Biochemist: How does an antibody grip a helical surface where arginines and lysines lie beside oily side chains? It has to compensate the charges it buries while covering the nonpolar patches. Our target is the uncharacterized 8.1 kDa protein in the rIIA-Gp60 intergenic region of phage T4.

The target sequence: MKSYKVNLELFDKAVHREYRIIQRFFDMGEAEEFKTRFKDIRDKIQSDTATKDELLEVAEVIKRNMN

The starting antibody Fv: VH: EVQLVESGGGLVQPGGSLRLSCAASGFTLSDYVMNWVRQAPGKGLEWVGEIGPEDLGGTTHYAESVKGRFTISRDDSKNSLYLQMNSLKTEDTAVYYCARDNLGSRDDEDYEFGMDPWGQGTTVTVSS VL: DIVMTQTPLSLSVTPGQPASISCKSSQSLDTDFGNPGLNWVLQKPGQSPQRLIYETSNRASGVPDRFSGSGSGTDFTLKISRVEAEDVGVYYCMQDTRWPTFGQGTKLEIK

Computed backbone of the complex, before any changes:
Amino acid sequence: MKSYKVNLELFDKAVHREYRIIQRFFDMGEAEEFKTRFKDIRDKIQSDTATKDELLEVAEVIKRNMN
Amino acid sequence: EVQLVESGGGLVQPGGSLRLSCAASGFTLSDYVMNWVRQAPGKGLEWVGEIGPEDLGGTTHYAESVKGRFTISRDDSKNSLYLQMNSLKTEDTAVYYCARDNLGSRDDEDYEFGMDPWGQGTTVTVSS
Amino acid sequence: DIVMTQTPLSLSVTPGQPASISCKSSQSLDTDFGNPGLNWVLQKPGQSPQRLIYETSNRASGVPDRFSGSGSGTDFTLKISRVEAEDVGVYYCMQDTRWPTFGQGTKLEIK
């Protein structure tokens, strides 16, 4: 299976915006969970070890935040 | 052109009610976080409350000083934001501004966060 | 709530001279994604507030480069390298990492 390339600039913008929204409108547990999850995914993208399901999560966050 | 215009200010007695409106043009209001901010005469800016974008369920938050008395809502068909103010007190006397918060935008080009634009304000005077 | 404290509350500056305004938050505004949500807002006499700086150091579109913002944690600064007559007004810091809170404002005057 071919490795998927993720534009880290687009990822960082989308995740940053999503995190700010979660901090503002959701509880602290949800914000912490999101932070932990997406920091882990970012590390895996940089090391080319992210799973397909993890890349789909990223795609969904990008879609919600980057029209 | 992106623009916000507040209306509905006036003179009201303590214990009374008043409804402020904020008409938006040049953007879809329900895609953004919207804020109400007030300024008492000769004083600084005080955040009143916010309403989140529709895709986050339109969740509201309020400053402690107004919680339980003020309600923020919107009408997507009129592209308008509202502030219902009940049980008004003299300390609620202020100019009331609406402001768009680009945090809720899904447009890549709206990455400039913070409150922009602001309306011109509408004056509420609570006095017997 | 996150309390924002500005100093000084009033500032009188000769045109062409620099100015500096401090803003301190009651809690760290540091974040794991991007810059702290610390903003600077200007209200010129008789006008509505306008955004100057967002996320600590980013100038809003149309803001002159003589304005700069910096800081981290609880300590933030707005600097104006050379004050001009059009800069008069009240400067507020505002955090929007959570629901927004404003500093008390700093009135800048020309002497």

Structural biologist: All structures and binding outcomes here are computed rather than measured. Numbering runs sequentially along each chain. Initially, heavy-chain CDR2 covers target Ile21, Phe25 and Phe26, heavy-chain CDR3 lies along target Arg17, and light-chain CDR1 reaches target His16, Lys35 and Lys39. Binder carboxylates pair with target Arg20 and Arg24. Each mutant is compared with the template, the best design so far.

Biochemist: What happens with heavy-chain Glu50 to Phe, Asp101 to Tyr and Leu103 to Ile?

Structural biologist: The combination is predicted to be neutral, so the template stays. Two salt bridges to target Arg24 disappear, but both new rings rest against it, and Tyr101 hydrogen-bonds to target Arg20 and Arg24. Those contacts may offset the lost charge pairs. Ile103 retains only target Ile21 from leucine's partners.

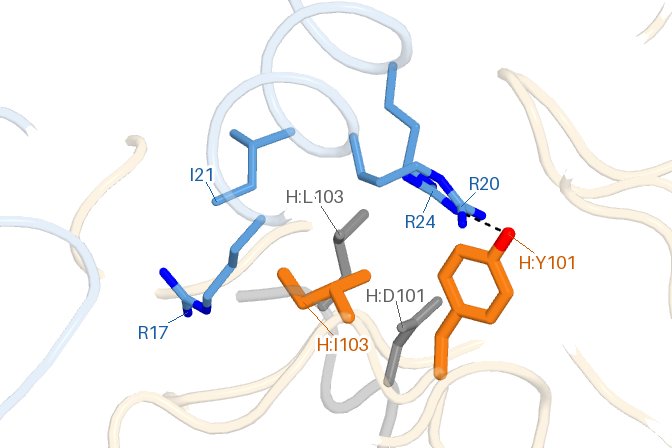
Heavy-chain Leu103 to Ile and Asp101 to Tyr near target Arg20, Ile21 and Arg24, with old side chains gray, new ones orange and target residues blue. Dashes in these pictures mark polar contacts in a single prediction; the discussion ignores those that don't recur across predictions.

Biochemist: And heavy-chain Phe113 to Glu?

Structural biologist: This swap is also predicted to be neutral. The CDR3 ring lies against target His16 and Arg17, whereas glutamate pairs with target Arg20, apparently an even exchange of packing for charge attraction. It isn't kept.

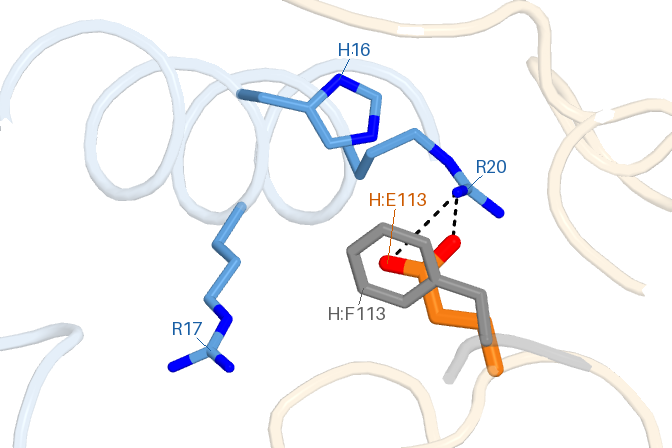
Heavy-chain Phe113 to Glu beside target His16, Arg17 and Arg20.

Biochemist: How about heavy-chain Asn35 to Tyr and Leu56 to Lys, with light-chain Asp96 to Glu?

Structural biologist: That mutant is predicted to be slightly deleterious. Tyr35 and Glu96 gain polar contacts with target Arg24, but heavy-chain Asp101 loses its salt bridge there. Lys56 gives up target Phe25 and Phe26, perhaps because a charged tip suits those rings poorly.

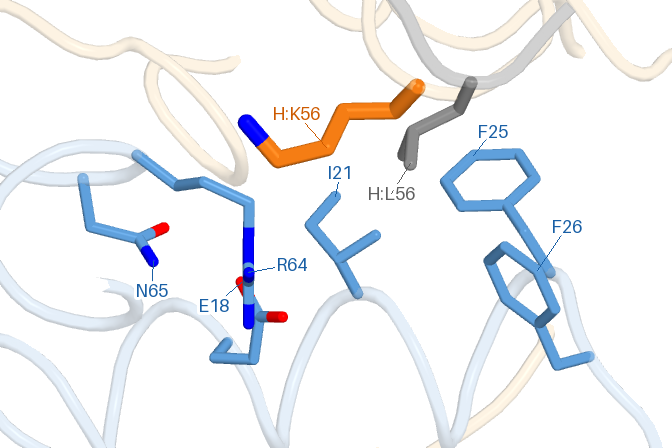
Heavy-chain Leu56 to Lys with target Ile21, Phe25 and Phe26.

Biochemist: What of heavy-chain Gly52 to Trp and Phe113 to Asp, plus light-chain Asp96 to Gln?

Structural biologist: The prediction is strongly deleterious, with no reliable binding arrangement to inspect. Tryptophan may not fit where glycine skirts target Phe25, and Gln96 lacks the charge that paired with target Arg20, but neither explanation is established.

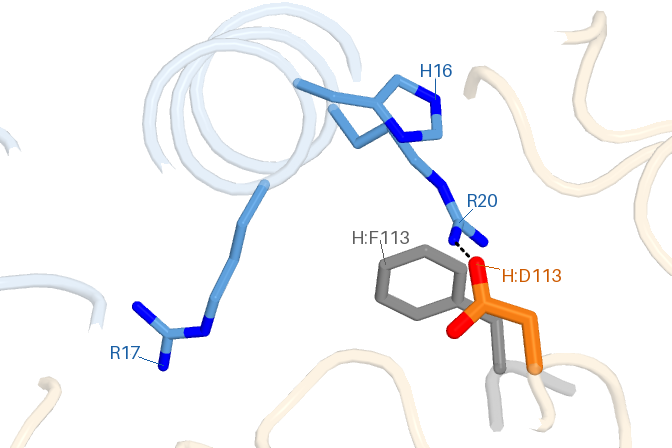
Heavy-chain Phe113 to Asp with target His16, Arg17 and Arg20.

Biochemist: What does light-chain Thr97 to Asp do?

Structural biologist: It is predicted to be beneficial, and this mutant becomes the template. Both side chains in this CDR3 position only graze target Arg20 and Gln23, so longer-range attraction to the basic surface is a plausible reason. Elsewhere, light-chain Asp30 gains hydrogen bonds to target Tyr19 and Gln23.

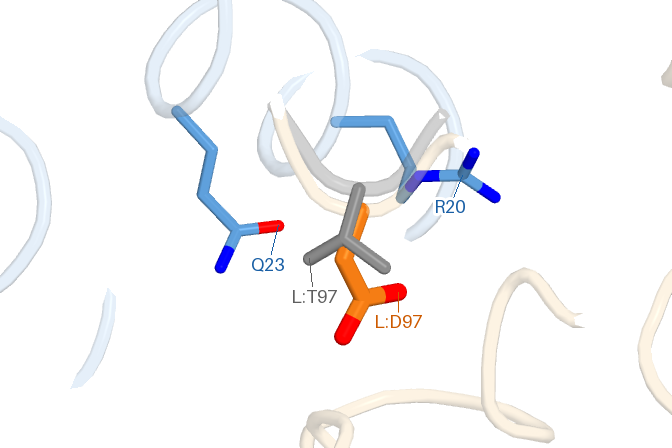
Light-chain Thr97 to Asp near target Arg20 and Gln23.

Biochemist: And heavy-chain Leu103 to Gly and Tyr111 to Gly, with light-chain Phe33 to Tyr?

Structural biologist: Together they are predicted to be strongly deleterious, leaving the binder's placement uncertain. The glycines remove side chains that cover target Lys13, Arg20, Ile21 and Arg24, and may also make heavy-chain CDR3 too flexible.

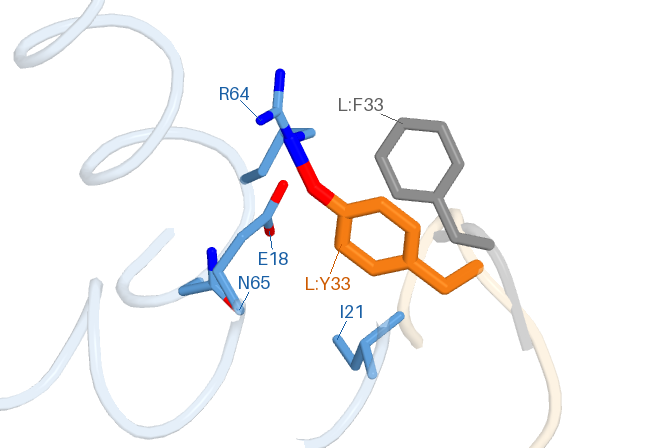
Light-chain Phe33 to Tyr, with the old binder overlaid on the new pose and target Glu18, Ile21, Arg64 and Asn65 drawn.

Biochemist: What about heavy-chain Ser105 to Tyr?

Structural biologist: This swap is predicted to be deleterious. Either residue hydrogen-bonds to target Arg17 through its backbone, so the ring adds no steady contact. Other contacts shift both ways, without clearly explaining the decline.

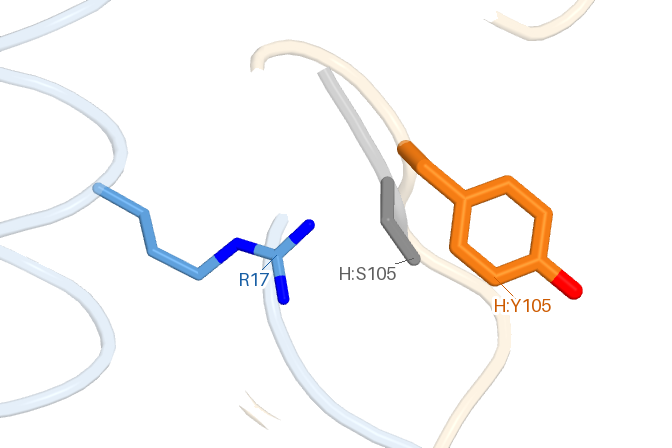
Heavy-chain Ser105 to Tyr beside target Arg17.

Biochemist: How does heavy-chain Gly104 to Val fare with light-chain Asp30 to Met and Glu55 to Gln?

Structural biologist: The predicted effect is deleterious. Val104 reaches target Ile21 and Met30 adds packing, but the Asp30 hydrogen bonds to target Tyr19 and Gln23 vanish, as does the Glu55 salt bridge to target Arg20. Extra nonpolar contact seems not to repay losing two acids.

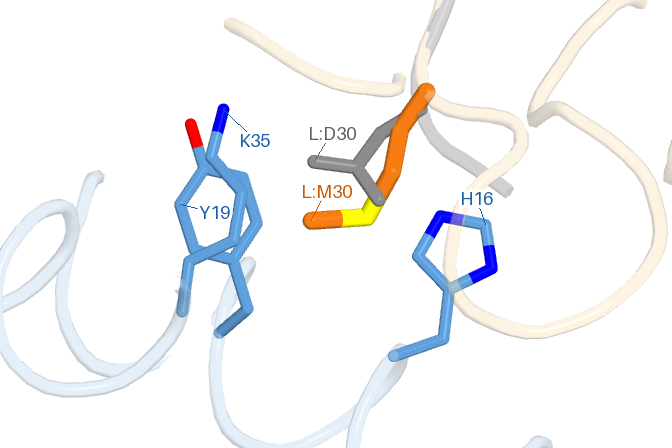
Light-chain Asp30 to Met near target His16, Tyr19 and Lys35, with the old binder overlaid on the new pose.

Biochemist: And heavy-chain Asn35 to Gln, Leu103 to Glu and Ser105 to Gln?

Structural biologist: These are predicted to be deleterious. Glu103 pairs with target Arg20 but leaves target Ile21, while heavy-chain Glu50 and His61 lose their packing against target Phe25. A new salt bridge may not cover the cost of stripping water from a carboxylate here.

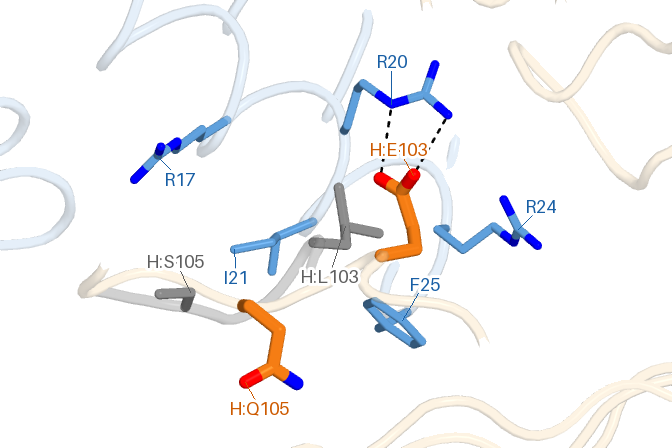
Heavy-chain Leu103 to Glu and Ser105 to Gln with target Arg17, Arg20, Ile21 and Phe25.

Biochemist: What about heavy-chain Asp107 to Tyr, with light-chain Thr31 to Asp and Trp99 to Gln?

Structural biologist: This mutant is predicted to be beneficial, and all three swaps enter the template. Unlike threonine, Asp31 engages target His16 and Tyr19, and light-chain Asp97 now pairs with target Arg20. Gln99 preserves a hydrogen bond to the backbone of target Arg24, while Tyr107 finds no lasting partner. No single swap can take the credit.

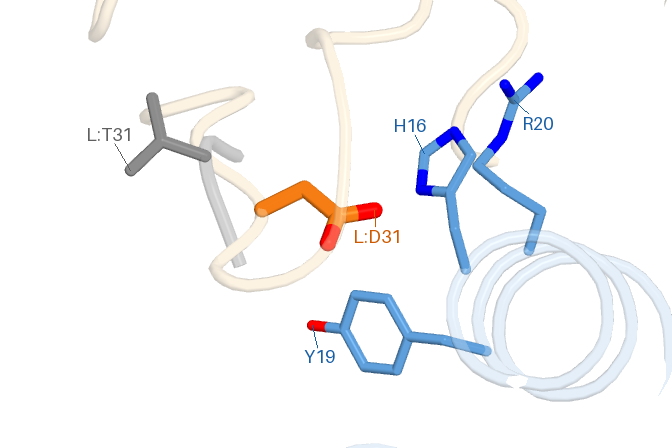
Light-chain Thr31 to Asp near target His16, Tyr19 and Arg20.

Biochemist: And heavy-chain Tyr111 to Asp and Phe113 to Leu, with light-chain Asp31 to Arg?

Structural biologist: The set is predicted to be strongly deleterious. Asp111 gains a salt bridge to target Lys13, but the packing from both heavy-chain rings is lost. Arg31 lets go of target His16 and Tyr19, and its positive charge may be unwelcome near this basic surface.

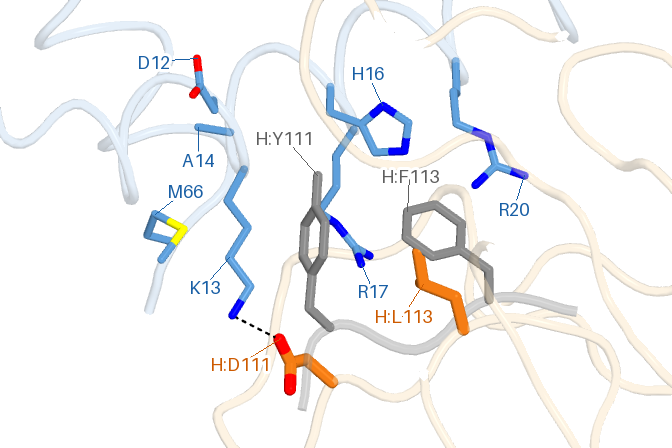
Heavy-chain Tyr111 to Asp and Phe113 to Leu with target Lys13, His16, Arg17 and Arg20.

Biochemist: What comes of heavy-chain Leu56 to Trp and Gly104 to Gln, plus light-chain Gly34 to Gln?

Structural biologist: They are predicted to be beneficial and are all carried forward. Trp56 spans target Ile21, Phe25 and Phe26, where the template's leucine reaches the first two. The Gln104 backbone bonds to target Arg17, and Gln34 rests against target Lys13 and His16. Broader coverage probably helps, although light-chain Asp31 loses its contacts.

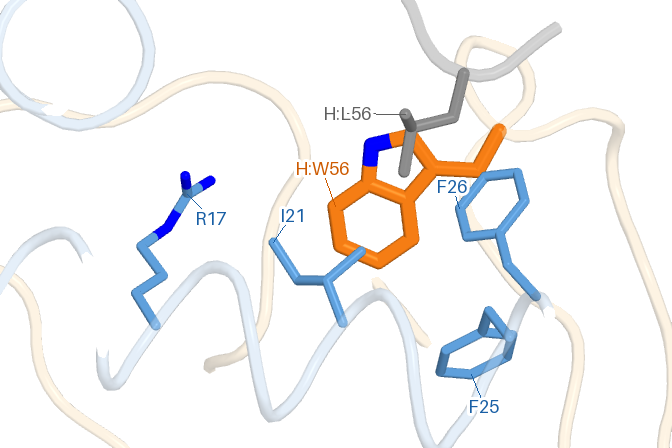
Heavy-chain Leu56 to Trp with target Ile21, Phe25 and Phe26.

Biochemist: How about heavy-chain Tyr111 to Pro, with light-chain Phe33 to Tyr and Gln34 to Gly?

Structural biologist: Here the prediction is deleterious. Pro111 loses target Lys13 and Met66, and Gly34 gives up packing on target Lys13 and His16. Tyr33 adds hydrogen bonds to the target backbone, apparently too little compensation.

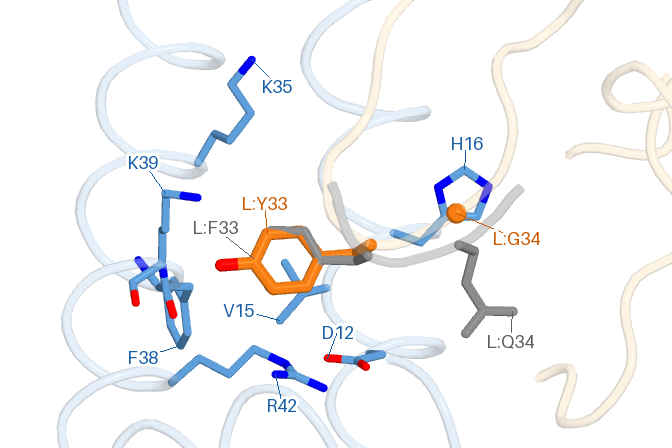
Light-chain Phe33 to Tyr and Gln34 to Gly near target Val15, His16, Phe38 and Lys39.

Biochemist: And heavy-chain Trp56 to Leu, with light-chain Phe33 to Tyr and Arg98 to Lys?

Structural biologist: That mutant is predicted to be strongly deleterious. Leu56 falls short of target Phe26, Lys98 loses the hydrogen bond to target Gln23, and Tyr33 no longer lies against target His16 or Phe38. Chemically modest swaps may add up when they disturb separate parts of the interface.

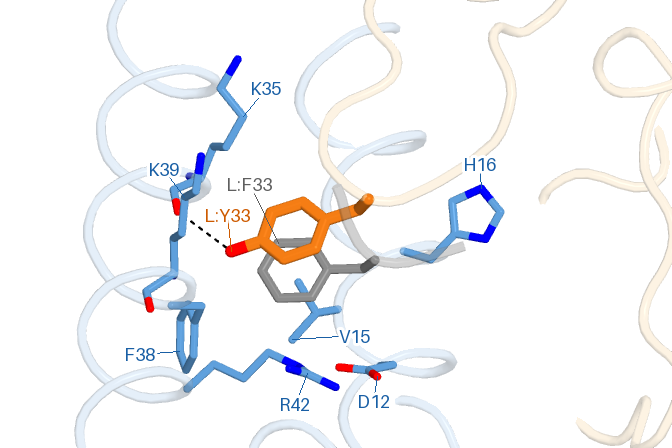
Light-chain Phe33 to Tyr among target Val15, His16, Lys35, Phe38 and Lys39.

Biochemist: What of heavy-chain Leu103 to Gln and Tyr111 to Trp, with light-chain Phe33 to Asn?

Structural biologist: The combination is predicted to be deleterious. Trp111 still finds packing, but Gln103 trades target Ile21 and Arg24 for a hydrogen bond to target Arg20. Asn33 merely brushes target Arg42, and seems too small and polar to replace a ring lying between the target's helices.

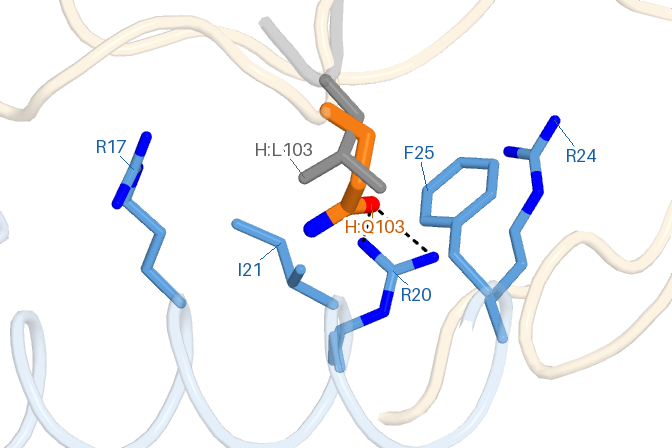
Heavy-chain Leu103 to Gln with target Arg20, Ile21, Arg24 and Phe25.

Biochemist: And heavy-chain Glu50 to Gln and Thr59 to Phe, with light-chain Phe33 to Glu?

Structural biologist: A strongly deleterious effect is predicted. Gln50 reduces a salt bridge with target Arg24 to a hydrogen bond, and Phe59 hardly reaches the target. Glu33 loses the ring's extensive packing and only grazes target Lys39, suggesting that nearby positive charge does not guarantee a home for an acid.

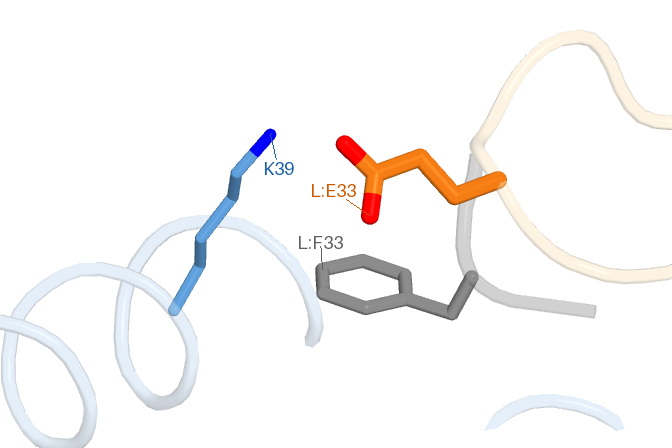
Light-chain Phe33 to Glu near target Lys39, with the old binder overlaid on the new pose.

Biochemist: What does light-chain Gln34 to Arg do?

Structural biologist: It is predicted to be neutral, so glutamine stays. Arginine keeps target Lys13 and His16 and adds target Asp12, while contacts elsewhere come and go. Either long polar side chain seems to serve.

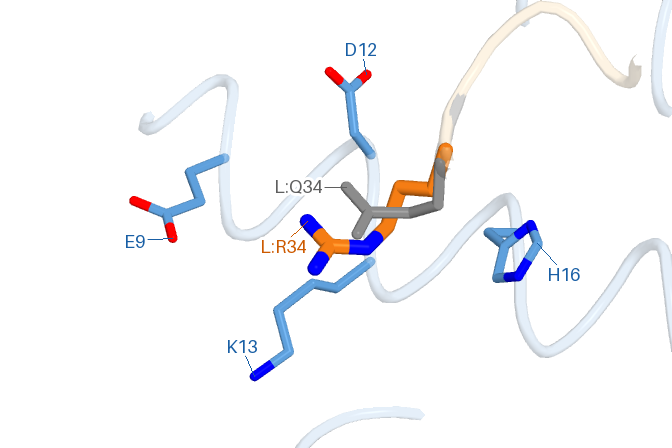
Light-chain Gln34 to Arg with target Asp12, Lys13 and His16.

Biochemist: How about heavy-chain Val33 to Ser and Trp56 to Leu, with light-chain Phe33 to Tyr?

Structural biologist: These swaps are predicted to be strongly deleterious. Heavy-chain Ser33 still meets target Phe25, but Leu56 loses target Phe26. Light-chain Tyr33 exchanges packing on target His16 and Phe38 for hydrogen bonds to the target backbone. Thinner packing at both patches is a plausible cause.

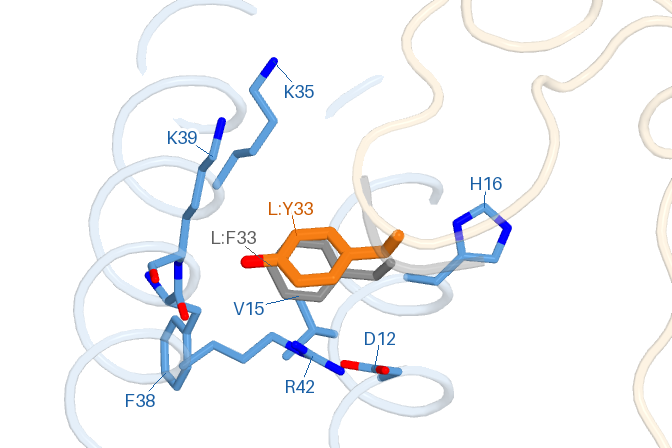
Light-chain Phe33 to Tyr beside target His16, Phe38, Lys39 and Arg42.

Biochemist: And heavy-chain Tyr107 to Asp and Tyr111 to Asp, with light-chain Asn35 to Asp?

Structural biologist: This mutant is predicted to be deleterious. Asp111 pairs with target Lys13 and Arg17, but Asp107 loses the ring's packing on target Arg17 and Asn65, and Asp35 scarcely meets target Arg20. Added negative charge apparently cannot replace these rings.

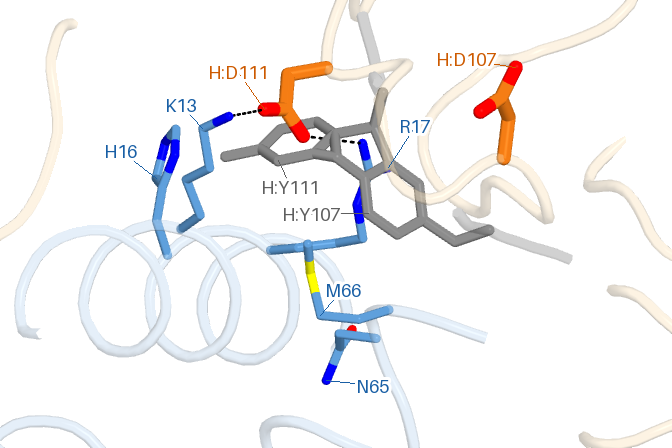
Heavy-chain Tyr111 to Asp and Tyr107 to Asp with target Lys13, Arg17, Asn65 and Met66.

Biochemist: Which design comes out best overall?

Structural biologist: The template carrying heavy-chain Trp56, Gln104 and Tyr107 with light-chain Asp31, Gln34, Asp97 and Gln99. Together these swaps are predicted to be strongly beneficial relative to the start, and the interface is modelled with confidence.

Its sequence: VH: EVQLVESGGGLVQPGGSLRLSCAASGFTLSDYVMNWVRQAPGKGLEWVGEIGPEDWGGTTHYAESVKGRFTISRDDSKNSLYLQMNSLKTEDTAVYYCARDNLQSRYDEDYEFGMDPWGQGTTVTVSS VL: DIVMTQTPLSLSVTPGQPASISCKSSQSLDDDFQNPGLNWVLQKPGQSPQRLIYETSNRASGVPDRFSGSGSGTDFTLKISRVEAEDVGVYYCMQDDRQPTFGQGTKLEIK

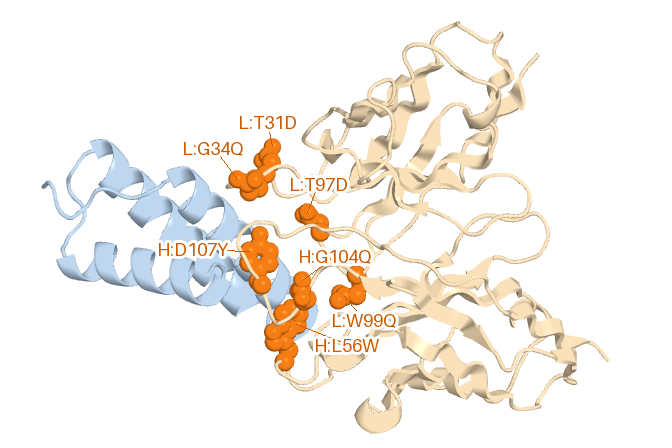
The whole final complex, with the target pale blue, the binder pale orange and side chains that differ from the start as orange spheres.

Biochemist: So what does this target want from a binder?

Structural biologist: The predictions favor acids around the central arginines, flanked by broad nonpolar contacts. Light-chain Glu55, Asp96 and Asp97 pair with target Arg20, and heavy-chain Glu50 and Asp101 with target Arg24. Light-chain Asp30 and Asp32 serve the patch at target Lys35 and Lys39.

For packing, they favor a large aromatic at heavy-chain 56 and an aliphatic side chain at heavy-chain 103, over target Ile21 and Phe25. They also favor phenylalanine at light-chain 33, against target Val15, His16 and Phe38, and tyrosine at heavy-chain 111. Every mutant replacing either of those last two fares worse, though always with other swaps present, so these preferences remain inferences.

There is some latitude: heavy-chain 113 accepts glutamate, and light-chain 34 accepts arginine. Otherwise, the predictions favor keeping heavy-chain 105 small, preserving the light-chain acids, and avoiding swaps that sacrifice the main packing residues for an extra hydrogen bond or salt bridge.